Editing a minibinder against a PadR family regulator

The starting design is an 89-residue minibinder modelled against a PadR family transcriptional regulator from Salinirubellus salinus.

Target: MHNLSSFQRDLLITVAGMGPISGTEIKDHIEERWGEEVNHSRLYPNLEDLAMMNLIRINKNTGGRHNHYSVMPMGERNITSYREWESNHLDEEEDAEREENDEIE

Starting design: NPGALPPRPGETPEQTRERNRERRIQVDTHIKTADKAIAELAAAEKAKTDEPADVVVQKTIDKYFPIFEPGVRKEVEAEVAADEAAAAQ

This is the structural model for those sequences.
Amino acid sequence: MHNLSSFQRDLLITVAGMGPISGTEIKDHIEERWGEEVNHSRLYPNLEDLAMMNLIRINKNTGGRHNHYSVMPMGERNITSYREWESNHLDEEEDAEREENDEIE
Amino acid sequence: NPGALPPRPGETPEQTRERNRERRIQVDTHIKTADKAIAELAAAEKAKTDEPADVVVQKTIDKYFPIFEPGVRKEVEAEVAADEAAAAQ
């Protein structure tokens, strides 16, 4: 399965932007951003699924009490590909805006 | 088991427990396999530098896992070819 759920994509972006990061920190940031609780039975299975897809790494070899999560190179590529898809369909004006600014200047 | 899945409709508690046991084995096997490969490669790299261990681990991931990103492989192949050409002069 190459497609991510909306929740999984938000987890992946959070890990990529803030990693290395603990599960508790991920939970806190998502809850703060969206103003709703995220329970453990939703959070951790989805992080494990992302790891099984090789998009993130779960580091259990730390000396700490909590797992840490970091993005893998394939996870970075997945994010970049999704952003490119968005630009091609939603933000098509980036190149046109650049050309317009050149004409004005 | 923070990754435990909730029961499916129609599942007995024993069936839920067995499904979660199988998932735990699968997930932990994946994590330990990746950790072992990264640790072995990073140990070899750490012997060559005084950089902090966490920096060496990240460089190891970047160096040895790009094979899952075809564009990166092509970029590295071009860089190696350029280095070889420069050394031949």
């Amino acid at each position: 399965m190459h497609n991510l759920s909306s929740f999984q994509r938000d987890l992946l972006i959070t890990v990529a932007g803030m990693g290395p990061i603990s599960g508790t920190e991920i939970k806190d940031h998502i809850e703060e951003r969206w103003g709703e609780e995220v329970n453990h039975s939703r959070l951790y299975p989805n992080l494990e699924d992302l790891a099984m897809m090789n998009l993130i790494r779960i580091n259990k070899n730390t000396g700490g009490r909590h797992n840490h999560y970091s993005v893998m190179p394939m996870g970075e590529r997945n994010i970049t590909s999704y952003r490119e898809w968005e630009s091609n369909h939603l933000d098509e004006e980036e190149d046109a805006e650049r050309e317009e600014n050149d004409e004005i200047e | 088991n923070p990754g435990a899945l909730p029961p499916r409709p129609g599942e007995t508690p024993e069936q839920t427990r067995e499904r979660n046991r199988e998932r735990r084995i699968q997930v932990d096997t994946h994590i330990k396999t990746a950790d072992k490969a990264i640790a072995e490669l990073a140990a070899a790299e750490k012997a060559k530098t005084d950089e902090p261990a966490d920096v060496v681990v990240q460089k190891t991931i970047d160096k040895y896992f790009p094979i899952f990103e075809p564009g990166v492989r092509k970029e590295v192949e071009a860089e190696v070819a350029a280095d070889e050409a420069a050394a031949a002069q």

The binder's first helix lies across the target, with R23, D28 and D35 forming salt bridges on either side of V27, H30 and I31. Its opening loop meets target Y44 and P45, and its second helix covers target M72, P73 and M74. All structures and binding effects here are computed estimates, untested by experiment.

1. What does A4E/R23K/H30Y/D35S do? A4 grazes target S41 and P45, R23 pairs with target E48 and D49, H30 hydrogen-bonds to target A51 and N54, and D35 pairs with target R57. Prediction: computed binding goes down sharply, and the mutant cannot be placed reliably. Disturbing three polar anchors at once may be too much.

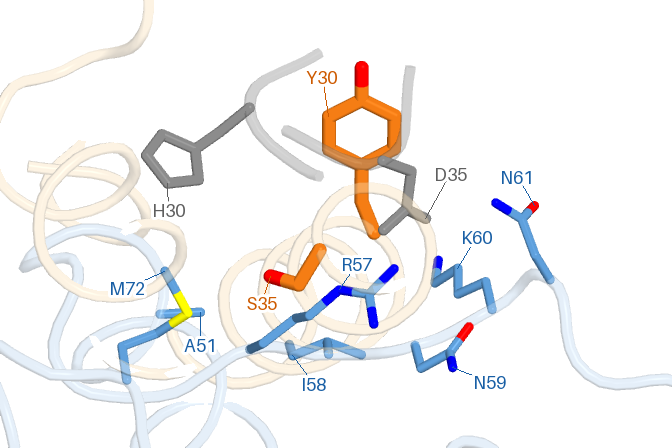
H30Y and D35S overlaid on the earlier pose near target A51 and R57, with old side chains gray, new ones orange and target residues blue. Throughout, dashed lines are the polar contacts of just the one model drawn; the description keeps to bonds found in a majority of the models.

2. How does P2A/P7A/H30M/F68Y fare? P2 rests on target Y44, H30 on target M52 and F68 on target M74, while P7 has no lasting contact. Prediction: computed binding goes far down, leaving the pose uncertain. Methionine cannot reproduce histidine's hydrogen bonds, and losing two prolines may loosen the loop.

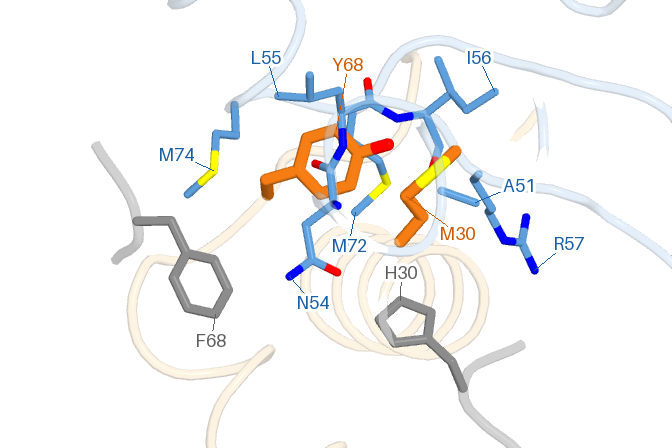
H30M and F68Y overlaid on the earlier pose near target N54 and M74.

3. What about V27K/D62V? V27 sits against target E48 and M52, and D62 skims target P73. Prediction: computed binding goes down steeply, with no dependable pose. Although an acid is nearby, lysine may be too long and polar for this packed spot.

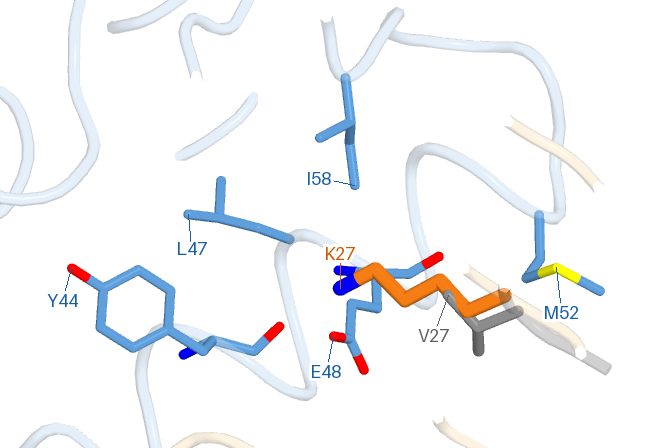
V27K overlaid on the earlier pose near target E48 and M52.

4. What follows from L5H/F65L? L5 lies on target P45 and F65 on target M72. Prediction: there is a large move down in computed binding, and docking is uncertain. Both hydrophobic contacts change, so neither edit can be singled out.

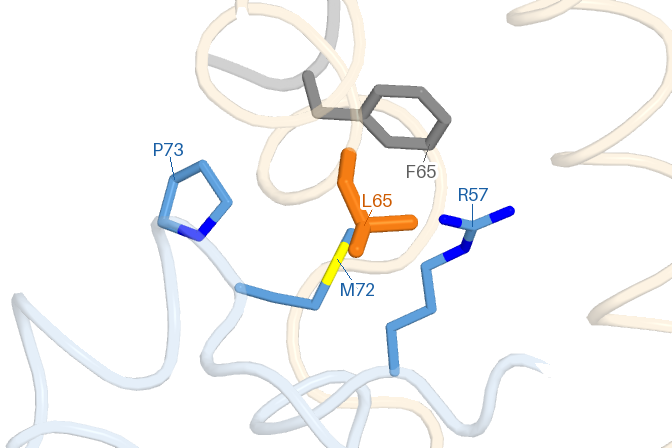
F65L overlaid on the earlier pose near target M72 and P73.

5. And G3H/R24Q/F65I/E69M? G3 brushes target Y44, P45 and E48. R24 pairs with target E48 but also nears the positive target K60. F65 covers target M72, and E69 grazes target M74 and R77. Prediction: computed binding goes well down, without a trustworthy pose. Losing the flexible glycine or the aromatic ring could contribute.

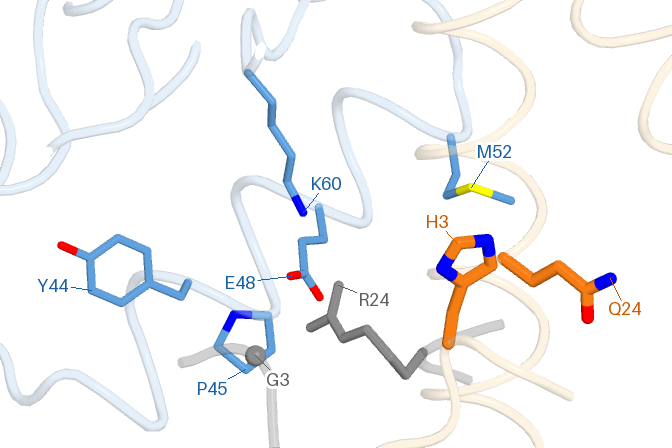
G3H and R24Q overlaid on the earlier pose near target Y44, E48 and K60.

6. Where does G3K/D62Y/F65R/E69D lead? G3, D62 and E69 touch the target lightly, while F65 leans on target M72. Prediction: down goes computed binding, by a wide margin, and the pose is unresolved. Arginine may suit this nonpolar patch poorly. The starting design remains the working design.

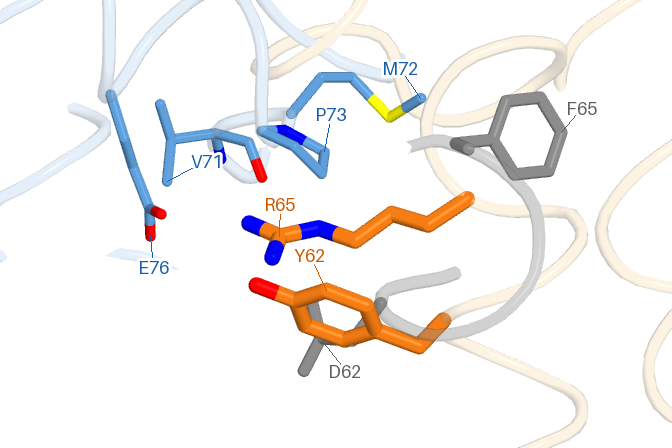
D62Y and F65R overlaid on the earlier pose near target M72 and P73.

7. What happens with D28E/A34M? D28 forms a salt bridge with target K60, and A34 has no regular partner. Prediction: computed binding goes up, and this becomes the working design. E28 keeps the bridge, M34 reaches target M72, and binder R24 no longer lies near target K60. Added packing and reduced repulsion may both help.

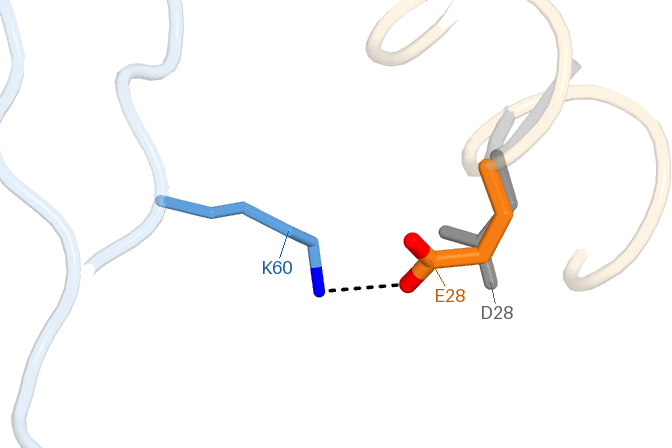
D28E beside target K60.

8. What comes of V27I/E28V? V27 contacts target E48 and M52, and E28 pairs with target K60. Prediction: this mutant sends computed binding far down and has no credible placement. Isoleucine may crowd the site. Valine also cannot form the salt bridge, though that alone need not explain the drop.

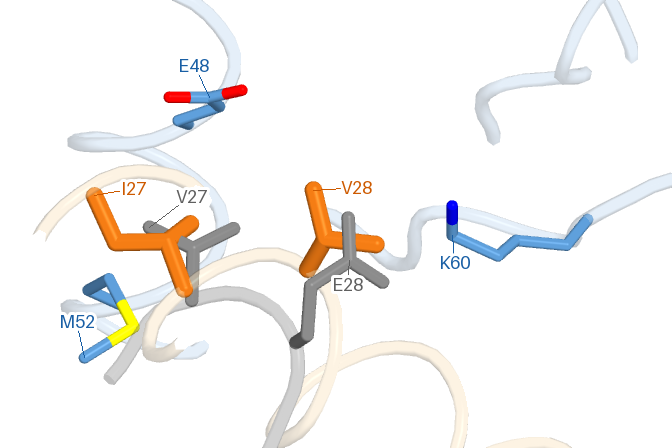
V27I and E28V overlaid on the earlier pose near target E48, M52 and K60.

9. How about F65Y/E69M? F65 lies against target M72, while E69 now has no persistent contact. Prediction: computed binding goes up, and both edits join the working design. Neither new residue holds a contact. Instead, binder D54 and V57 meet target P73, and D54 pairs with target R77. Binder R24 loses its bridge to target E48, V27 leaves target M52, and I61 leaves target M72. The benefit seems to come indirectly, from a shifted second helix.

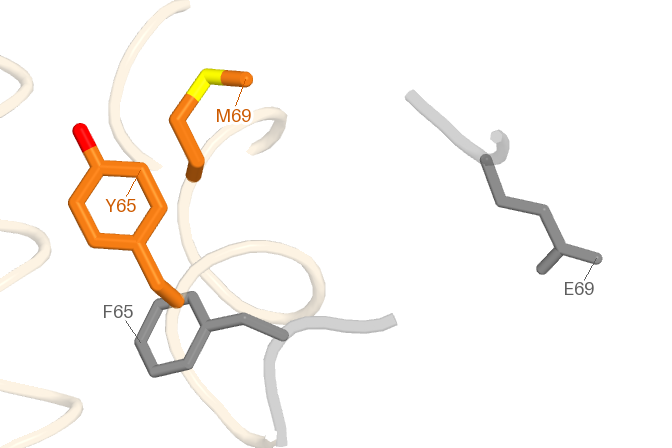
F65Y and E69M, with the old binder overlaid on the new pose and no target residue close enough to draw.

10. What does V27Y/D35E/I38E/V57W bring? V27 touches target E48, D35 and I38 both engage target R57, and V57 rests on target P73. Prediction: computed binding goes down heavily. Y27 spreads onto target M52 and I58, E38 pairs with target R57 while E35 disengages, and W57 moves to target M72. Binder E28, I31 and D54 lose contacts with target K60, I58 and P73, respectively. The bulky rings may displace their neighbors.

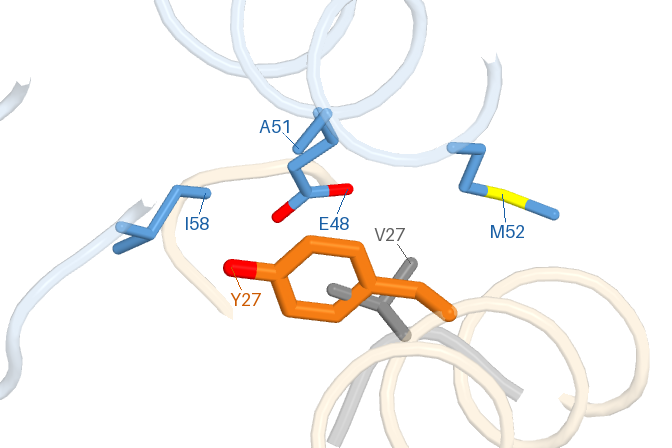
V27Y among target E48, A51, M52 and I58.

11. What is the effect of H30F/M34H? H30 lies on target A51 and M52, hydrogen-bonding to the A51 backbone and target N54. M34 now only brushes target N54 and M72. Prediction: computed binding goes a long way down, and no pose is convincing. Like tyrosine and methionine, phenylalanine probably cannot match histidine's compact hydrogen bonding, though each came with other edits.

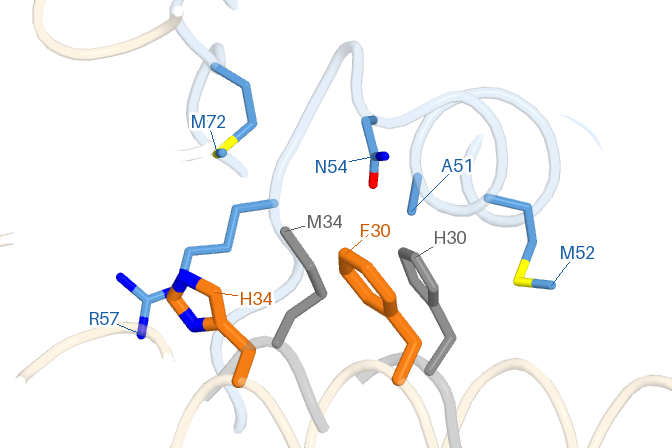
H30F and M34H overlaid on the earlier pose near target M52, N54 and M72.

12. What might P2Q/V27T do? P2 contacts target Y44, and V27 contacts target E48. Prediction: computed binding goes down, though less drastically. Both new residues keep those partners, while binder E28 loses its bridge to target K60. The more polar side chains may pack less favorably.

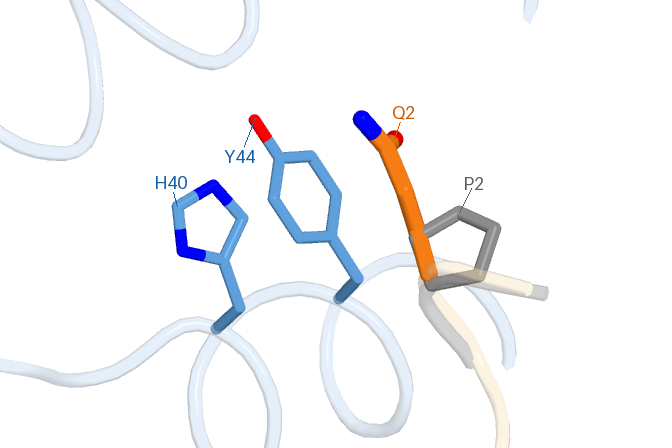
P2Q near target H40 and Y44.

13. How does I31T/T33V/K36I/A39E turn out? I31 sits on target I58 and K60, and the other three have no stable contacts. Prediction: up goes computed binding, making this the working design. T31 keeps both partners, and the other new residues stay unengaged. Binder V27 regains target M52, while L41 and A53 replace D54 on target P73. The E28 bridge and the H30 bond to target A51 are lost. A small repositioning may be responsible, but no single edit can be credited.

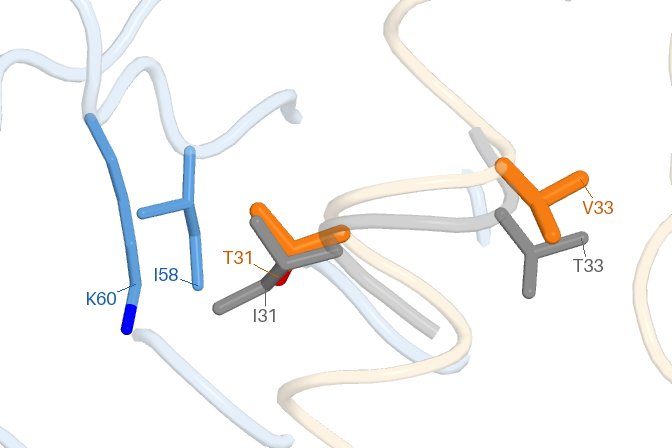
I31T and T33V near target I58 and K60.

14. What of L5R/Q26S? L5 rests on target P45, and Q26 skims target M52. Prediction: computed binding holds about level, so the working design stays. R5 keeps the contact and adds a salt bridge to target D49, while S26 remains peripheral. The cost of taking charges out of water may offset the bridge.

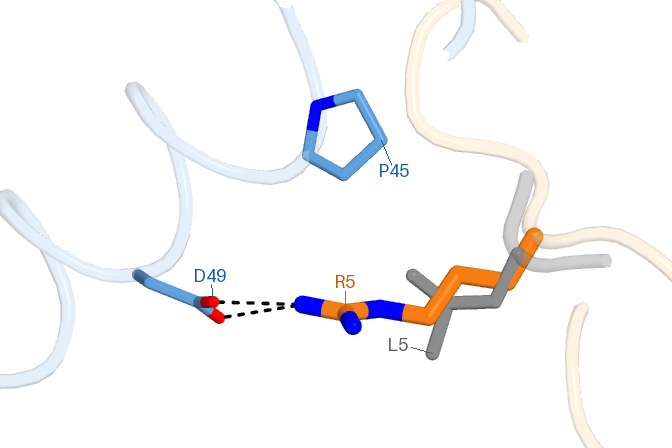
L5R beside target P45 and D49.

15. And Q26Y/E28R? Q26 grazes target M52, and E28 now only grazes target K60. Prediction: computed binding is essentially unchanged, and neither edit is kept. Y26 stays marginal, R28 finds no partner, and binder H30 regains its bond to target A51. Tolerance of a charge reversal suggests that position 28 matters little here.

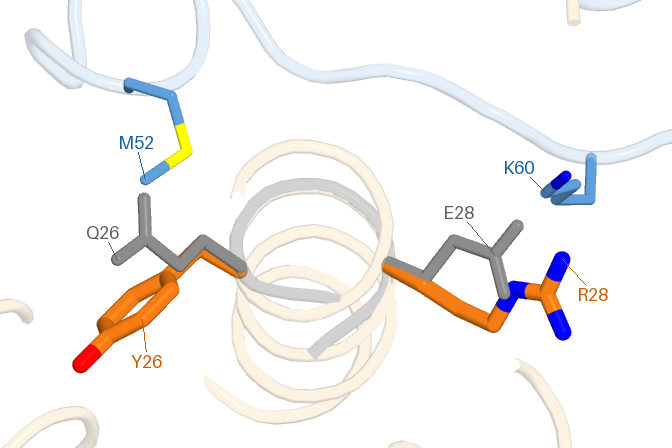
Q26Y and E28R near target M52 and K60.

16. What does T31V/I61N produce? T31 contacts target I58 and K60, and I61 brushes target N54. Prediction: computed binding goes down greatly. Both new residues keep those contacts. Binder I38 leaves target M72, D54 replaces L41 on target P73, and H30 regains its bond to target A51. The local contacts do not explain the drop, but asparagine might weaken packing between the binder's helices.

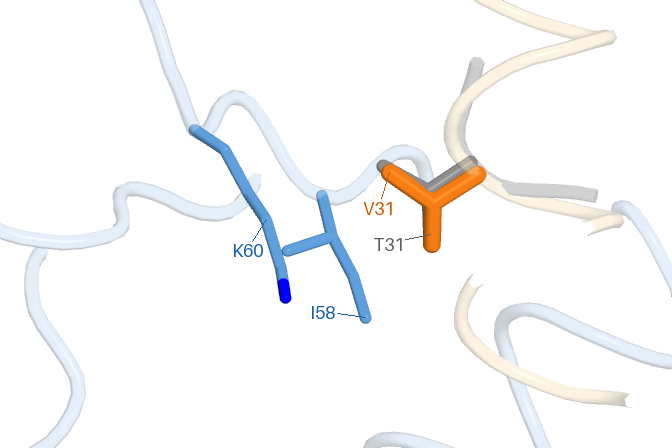
T31V beside target I58 and K60.

The best design overall is mutant 13, carrying D28E/I31T/T33V/A34M/K36I/A39E/F65Y/E69M. Its computed binding is far above the start's, and its interface is modelled with confidence.

Final design: NPGALPPRPGETPEQTRERNRERRIQVETHTKVMDIAIEELAAAEKAKTDEPADVVVQKTIDKYYPIFMPGVRKEVEAEVAADEAAAAQ

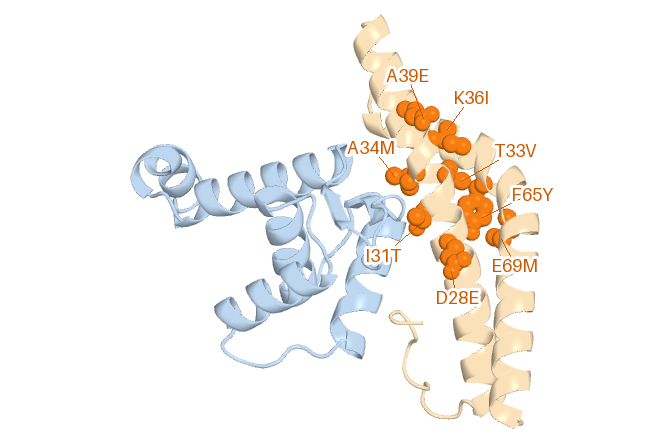
The final complex, with the target pale blue, the binder pale orange and side chains changed from the start as orange spheres.

What does this target want? The predictions favor binder R23 against target E48, D49 and the P45 backbone, H30 against target M52 and N54, and the acids D35 and D54 against target R57 and R77. Between these anchors they favor compact side chains: V27 on target E48 and M52, and T31 on target I58 and K60. Nonpolar M34, I38, L41 and A53 cover target M72 and P73, while P2 and L5 meet target Y44 and P45.

The predictions argue against replacing H30, adding bulk or polarity at binder position 27, losing the aromatic ring at 65, or making 61 polar. These warnings rest on combined edits, so each is provisional. An extra salt bridge does not guarantee better computed binding, and residues that never hold the target may still influence how the helices sit.